Researcher: The target is a macro domain-containing protein from Autobranchia.

Target sequence: MTYRQVCGDLLHMTDVDAICHQVNCLTVKSHGLSRRIAEQFPWADIYSFRKPLGRRNLATMETRGTPGTIQTFEGETVPKVICLLSQWDYGKCGQSNRRISPYTDSKENRTLWFEQCLTLLGQTNFKYIAFPFKIGCGLAGGDWTTYRQLIKEFVKKYNKNAIVVVPLS

Starting minibinder: ERLRERALRFLREFQRLYEANDKEGMKRLVRRYEKKVPELRKIFRKTMMLLRSKNYDPAFRYTKAMMLDVR

This is the structural model for those sequences.
């Protein structure tokens, strides 16, 4: 069980079982890192398998994700891609403008959902997992100190190896 | 034959193959219907992408949602 930070490109990691990224549950369009993943690994573009509801970047109820769960996509070669559904809507927490939501998309709930995703990930057979540096902390507004600690606890609890990948400058 | 009827016929057979865990049968059915019903080609191509990457549960859920909404 190890926790390591390396410089590199998450999308070209070797010697890992999977790469992961945080995704929202509601939208049909990817953004940021998730867009790069969708472009390079179209079979892992979770957003493209959601059905659009109208024109507001919103999936139909039956094709939405569930917060606190994971979705794994396999490729013929590496990498396997793991989506961590640790936010309800895109953007910063508490800013959803959807009129009716079954979830409160708060910073506290996003952190809880991230921890739930790590619990599910710990129950998989993946041993070497690459995480993007500051996962969930960019546009989504998570706190890296908290998320980093959750990853370190995950490594110890489930005897996993986490590689946190810092983008090349 | 209306496009909706073709979509529902495909879905019944696809669901049967999924429940039988007939992974190669699912791929064969999708390939056949992609040629037979080109109006739904975008759905079939995404379904095949998921099947080829061994994402069988997402393939079924996506395909069912899309076929039930065909007019």

All structures and effects on binding are computed estimates, untested by experiment.

The first step is Leu8Glu + Asn55Gln. Binder Leu8, in helix 1, has no steady target contact, while loop residue Asn55 rests against target Phe73. Does affinity rise or fall?

Modeller: Predicted affinity rises, making this the template. Glu8 stays uninvolved. Gln55 keeps the Phe73 contact and hydrogen-bonds to target Gln71 and the Thr72 backbone, plausibly through its longer reach, though the edits arrive together.

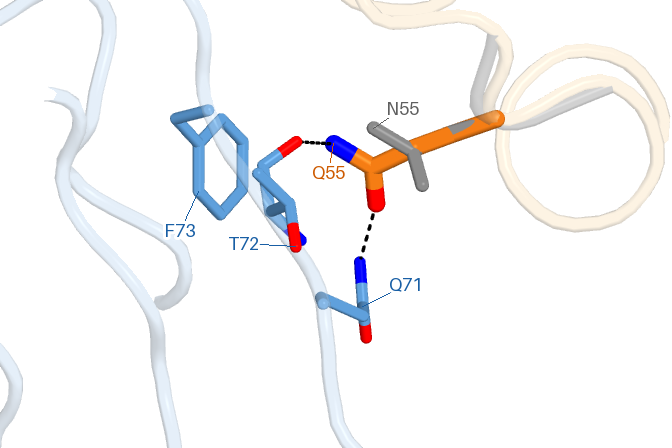
Asn55Gln near target Gln71, Thr72 and Phe73, with the old side chain gray, the new orange and target residues blue. The close-ups each come from a single predicted structure, whose polar contacts are dashed; the discussion ignores those that don't recur across predictions.

Researcher: In binder helix 3, Lys46 touches target Phe49 and hydrogen-bonds to the Ser48 backbone. In helix 4, Arg61 bonds to the backbones of target Glu62 and Arg64. True or false: Lys46Arg + Arg61Trp strengthens binding.

Modeller: False; predicted binding is far weaker, with no reliable pose. Tryptophan probably cannot replace arginine's hydrogen bonds, but either edit could be responsible.

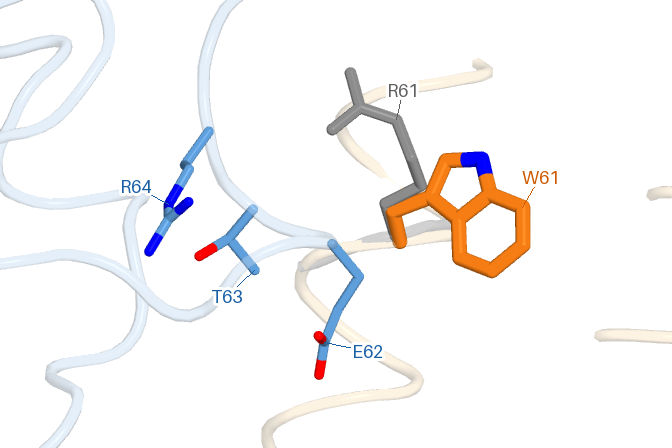
Arg61Trp near target Glu62, Thr63 and Arg64.

Researcher: In helix 3, binder Met49 contacts target Trp43 and Phe49, while Arg52 has no steady partner. Does Met49Trp + Arg52Phe hold on as well as the template?

Modeller: No, far less well in the model, which finds no convincing placement. Nothing here separates the two aromatic edits.

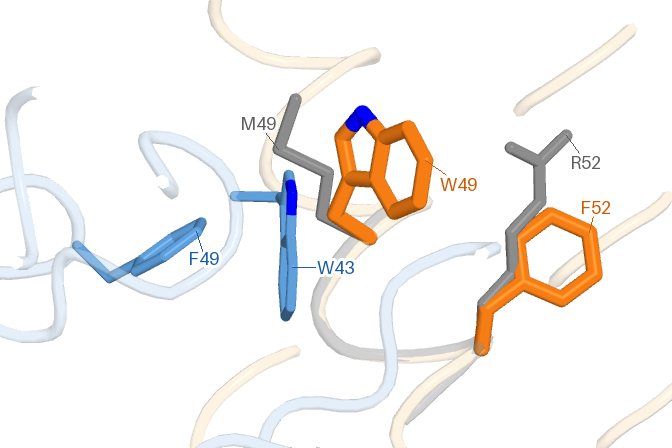
Met49Trp + Arg52Phe with target Trp43 and Phe49.

Researcher: Gln55Asn shortens the binder residue that reaches target Gln71, Thr72 and Phe73. Gain or loss?

Modeller: A predicted loss. Asn55 still touches Phe73 but bonds to the target's Glu74 backbone instead, and binder Ser53 loses its own bond there. With Glu8 retained, this supports glutamine's contribution in the first step.

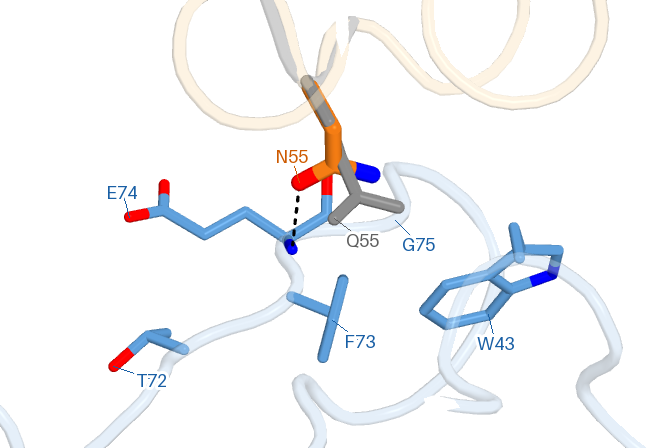
Gln55Asn near target Thr72, Phe73 and Glu74.

Researcher: True or false: that shortening improves binding when paired with an edit in helix 2, as Tyr33Phe + Gln55Asn. Binder Tyr33 makes no steady target contact.

Modeller: False; computed binding weakens. The pose shifts, Phe33 stays uninvolved, and Asn55 again trades the glutamine's hydrogen bonds for one to target Glu74.

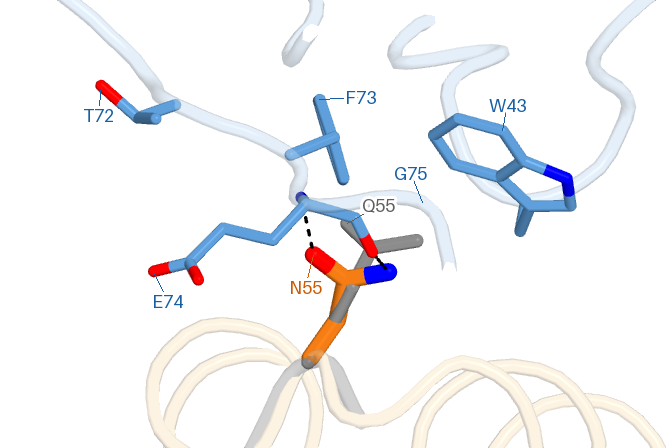
Gln55Asn beside target Thr72, Phe73 and Glu74.

Researcher: In binder helix 4, Pro58 grazes target Gln71, and Ala65 sits against target Lys51 and Glu62. Does Pro58Lys + Ala65Glu keep its grip?

Modeller: No, its predicted grip is far poorer and its position uncertain. Glu65 might crowd that spot or repel target Glu62, though Lys58 may contribute.

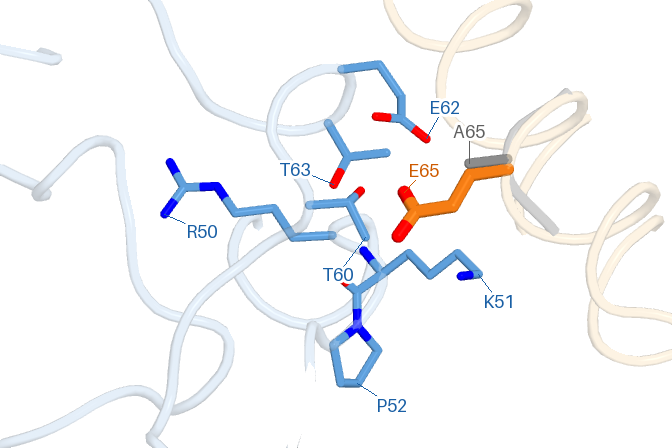
Ala65Glu near target Lys51, Glu62 and Thr63.

Researcher: Lys46Arg + Met49Phe changes two binder residues that touch target Phe49. Does it gain or lose affinity?

Modeller: It loses heavily in the prediction, with no dependable pose. Both variants carrying Arg46 fare badly, which casts suspicion on it without isolating it.

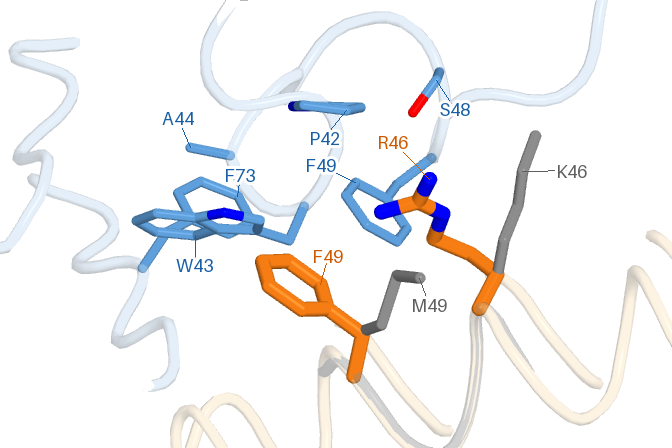
Lys46Arg + Met49Phe near target Trp43, Ser48 and Phe49.

Researcher: Binder Leu50, in helix 3, also leans on target Phe49. True or false: Leu50Ile strengthens binding.

Modeller: False; modelled binding is much weaker, and the complex is poorly defined. Isoleucine is similarly hydrophobic but branches nearer the backbone, so shape probably matters here.

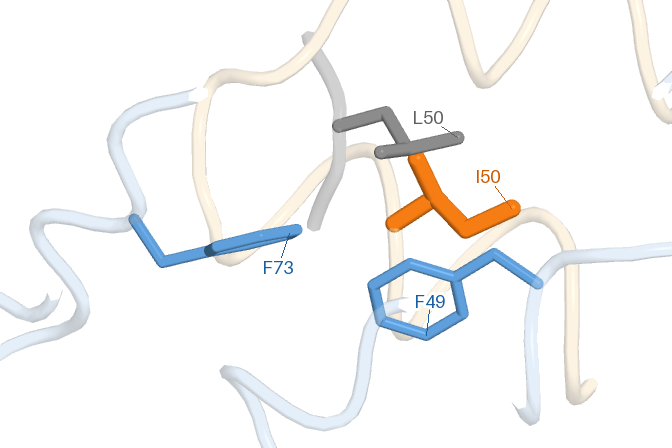
Leu50Ile with target Phe49 and Phe73.

Researcher: Binder Gln55 bonds to target Gln71 and Thr72, and Asp69, in helix 4, touches target Lys51. Does Gln55Thr + Asp69Gln hold on as well?

Modeller: No, it is expected to hold far less well, and no trustworthy pose emerges. Threonine has less reach, and Gln69 removes a negative charge beside the lysine; either could hurt.

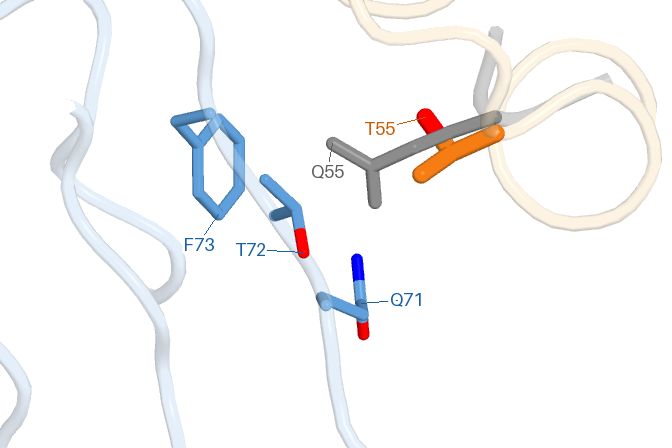
Gln55Thr near target Gln71, Thr72 and Phe73.

Researcher: Tyr33Phe + Pro58Met changes the binder's noncontacting tyrosine and the proline that brushes target Gln71. Which way does affinity go?

Modeller: Up, by prediction, and this becomes the template. Met58 nestles against target Ile46, Phe49, Gln71 and Phe73, although binder Gln55 loses its Gln71 bond. Phe33 makes no steady contact, so covering that largely hydrophobic patch is the likelier explanation, though neither edit is isolated.

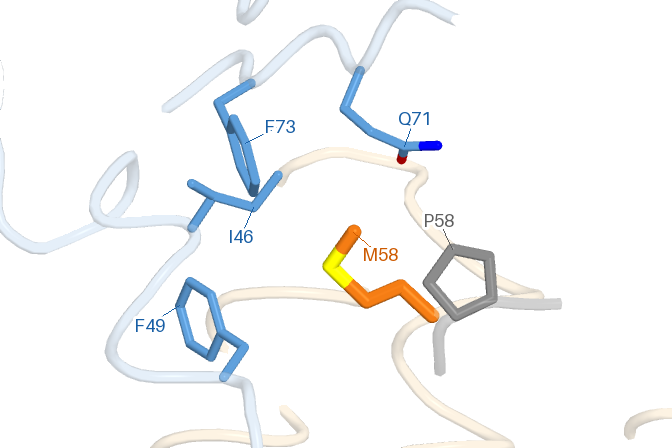
Pro58Met with target Ile46, Phe49, Gln71 and Phe73.

Researcher: Binder Met66, in helix 4, lies against target Lys51. True or false: Met66Phe improves binding.

Modeller: False; predicted binding drops sharply. Phe66 touches target Arg50 as well as Lys51, while binder Ala65 loses contact with target Glu62. The contacts hardly explain so large a drop; a rigid ring may fit less comfortably than methionine.

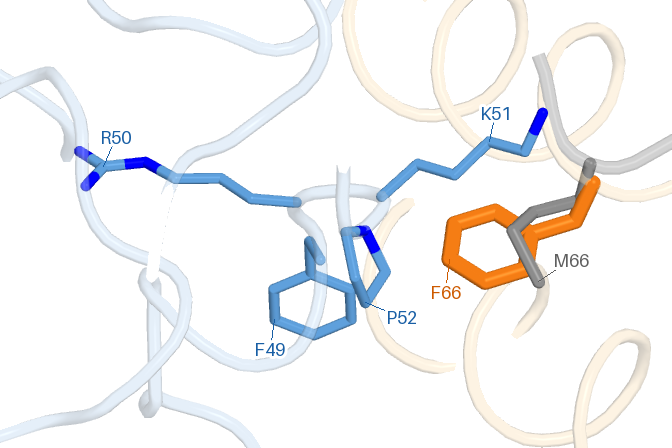
Met66Phe near target Arg50, Lys51 and Pro52.

Researcher: Binder Lys46 bonds to the target's Ser48 backbone, and Asp69 now forms a salt bridge with target Lys51. Does Lys46Met + Asp69Leu hold on as firmly?

Modeller: No, the model has it holding far more weakly, without a credible pose. Neither hydrophobic replacement can make those polar interactions, a plausible cause.

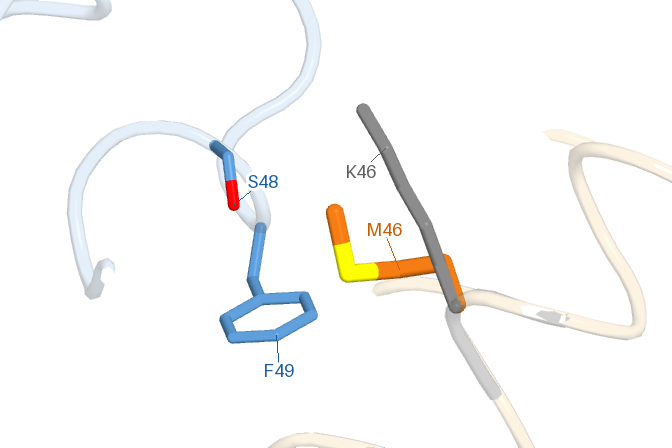
Lys46Met near target Ser48 and Phe49.

Researcher: Binder Met49 now touches only target Phe49, and Arg61 bonds to the target's Glu62 backbone. Does Met49Lys + Arg61Tyr gain or lose?

Modeller: It loses a great deal of predicted affinity, and its placement is unresolved. Putting a charge against an aromatic patch and removing arginine's hydrogen bond are both possible costs.

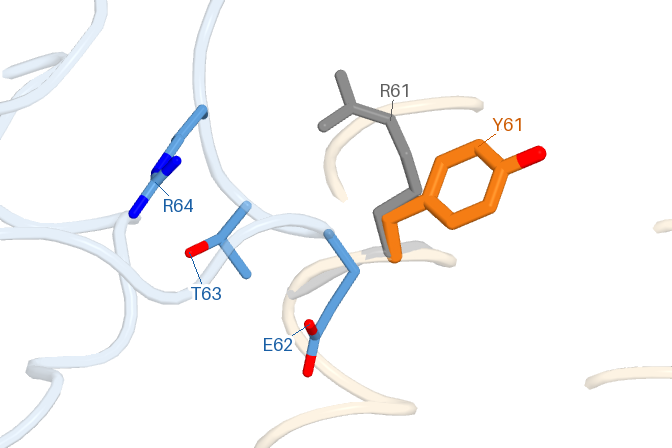
Arg61Tyr near target Glu62, Thr63 and Arg64.

Researcher: True or false: Met49Trp alone, at that same contact with target Phe49, strengthens binding.

Modeller: True, predicted binding improves greatly, and this is the new template. Trp49 spans target Pro42, Trp43 and Phe49, its broad ring probably burying more nonpolar surface. The earlier loss with Trp49 may therefore reflect Arg52Phe, or that template's lack of Phe33 and Met58.

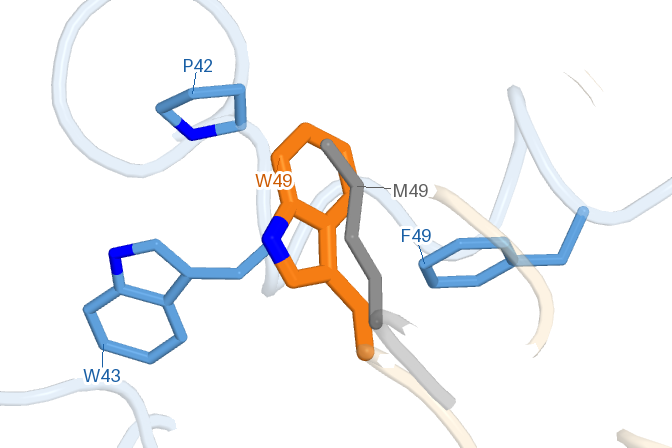
Met49Trp with target Pro42, Trp43 and Phe49.

Researcher: Binder Gln55 and Arg61 bond to the backbones of target Thr72 and Glu62, respectively. Does Gln55Leu + Arg61Ser hold on as well?

Modeller: No, much less well by prediction, with no settled pose. Leucine's side chain cannot hydrogen-bond, and serine is probably too short to stand in for arginine.

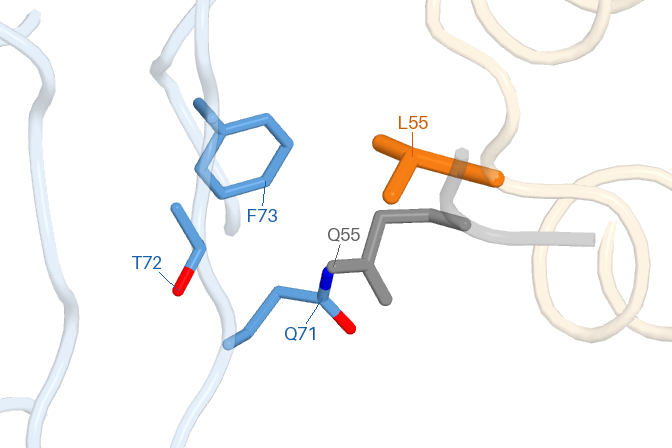
Gln55Leu near target Gln71, Thr72 and Phe73.

Researcher: In helix 4, binder Tyr62 contacts target Phe49, while Ala65 touches target Lys51 and makes a backbone hydrogen bond with it. Does Tyr62Val + Ala65Pro gain or lose affinity?

Modeller: The computed loss is large. Both new residues only skim the target, and binder Met66 and Asp69 lose contact with Lys51. Valine is smaller, and proline may distort the helix.

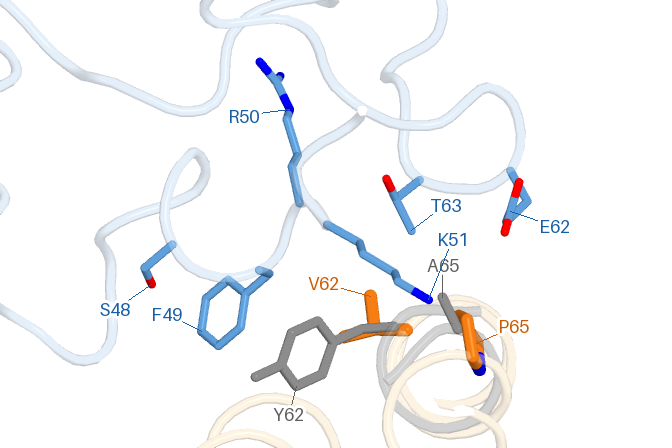
Tyr62Val + Ala65Pro near target Phe49, Lys51 and Glu62.

Researcher: Binder Ser53, in helix 3, touches target Phe73 and bonds to the Glu74 backbone. True or false: Ser53Asp strengthens binding.

Modeller: False; expected binding is far weaker. Asp53 keeps both interactions and also presses against Glu74, so like charges may repel. Binder Met58 loses its Phe73 contact too.

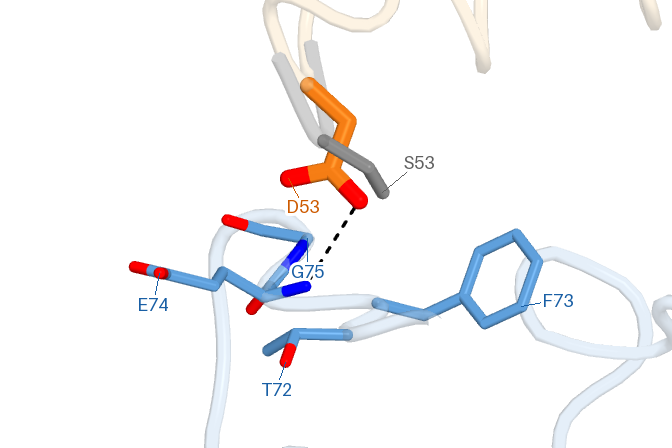
Ser53Asp near target Phe73 and Glu74.

Researcher: Ala65Ser adds a hydroxyl to the binder residue tucked against target Lys51. Does it hold on as well?

Modeller: No, it is predicted to hold less well. Ser65 keeps the same contact and backbone bond, so the contacts offer no explanation. Serine's lower helix preference might matter.

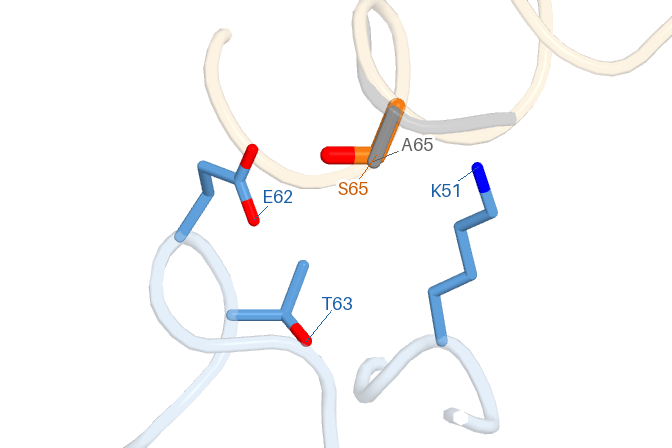
Ala65Ser near target Lys51, Glu62 and Thr63.

Researcher: Which design comes out best overall?

Modeller: The one carrying Leu8Glu + Tyr33Phe + Met49Trp + Asn55Gln + Pro58Met. It is predicted to bind far better than the start, with a confidently modelled interface.

Its sequence is: ERLRERAERFLREFQRLYEANDKEGMKRLVRRFEKKVPELRKIFRKTMWLLRSKQYDMAFRYTKAMMLDVR

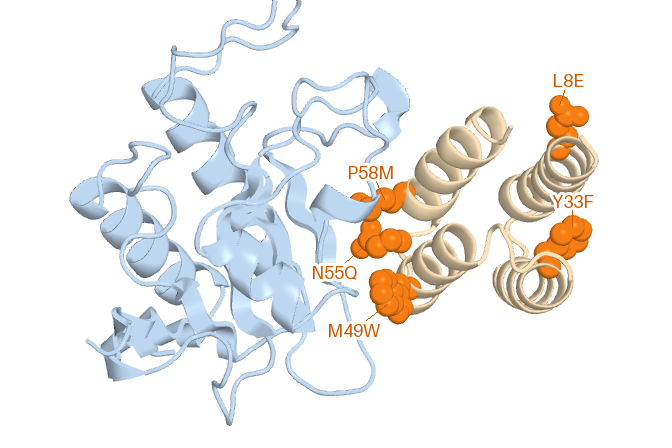
The final complex, with the target pale blue, the binder pale orange and side chains that differ from the start as orange spheres.

Researcher: What does this target want from a binder?

Modeller: The predictions favor hydrophobic coverage around target Phe49, which binder Lys46, Trp49, Leu50, Met58 and Tyr62 all touch. Tryptophan at 49 extends that coverage to target Pro42 and Trp43, and methionine at 58 to Ile46 and Phe73.

Around this patch, they favor hydrogen bonds to the target's backbone: binder Lys46 to Ser48, Ser53 to Glu74, Gln55 to Thr72 and Arg61 to Glu62. Target Lys51 is met by the binder's small Ala65, flexible Met66 and acidic Asp69.

Single edits argue against binder Ile50, Asp53, Asn55, Ser65 and Phe66. Replacing Lys46, Arg61, Tyr62 or Asp69 also looks risky, though that evidence comes only from paired edits.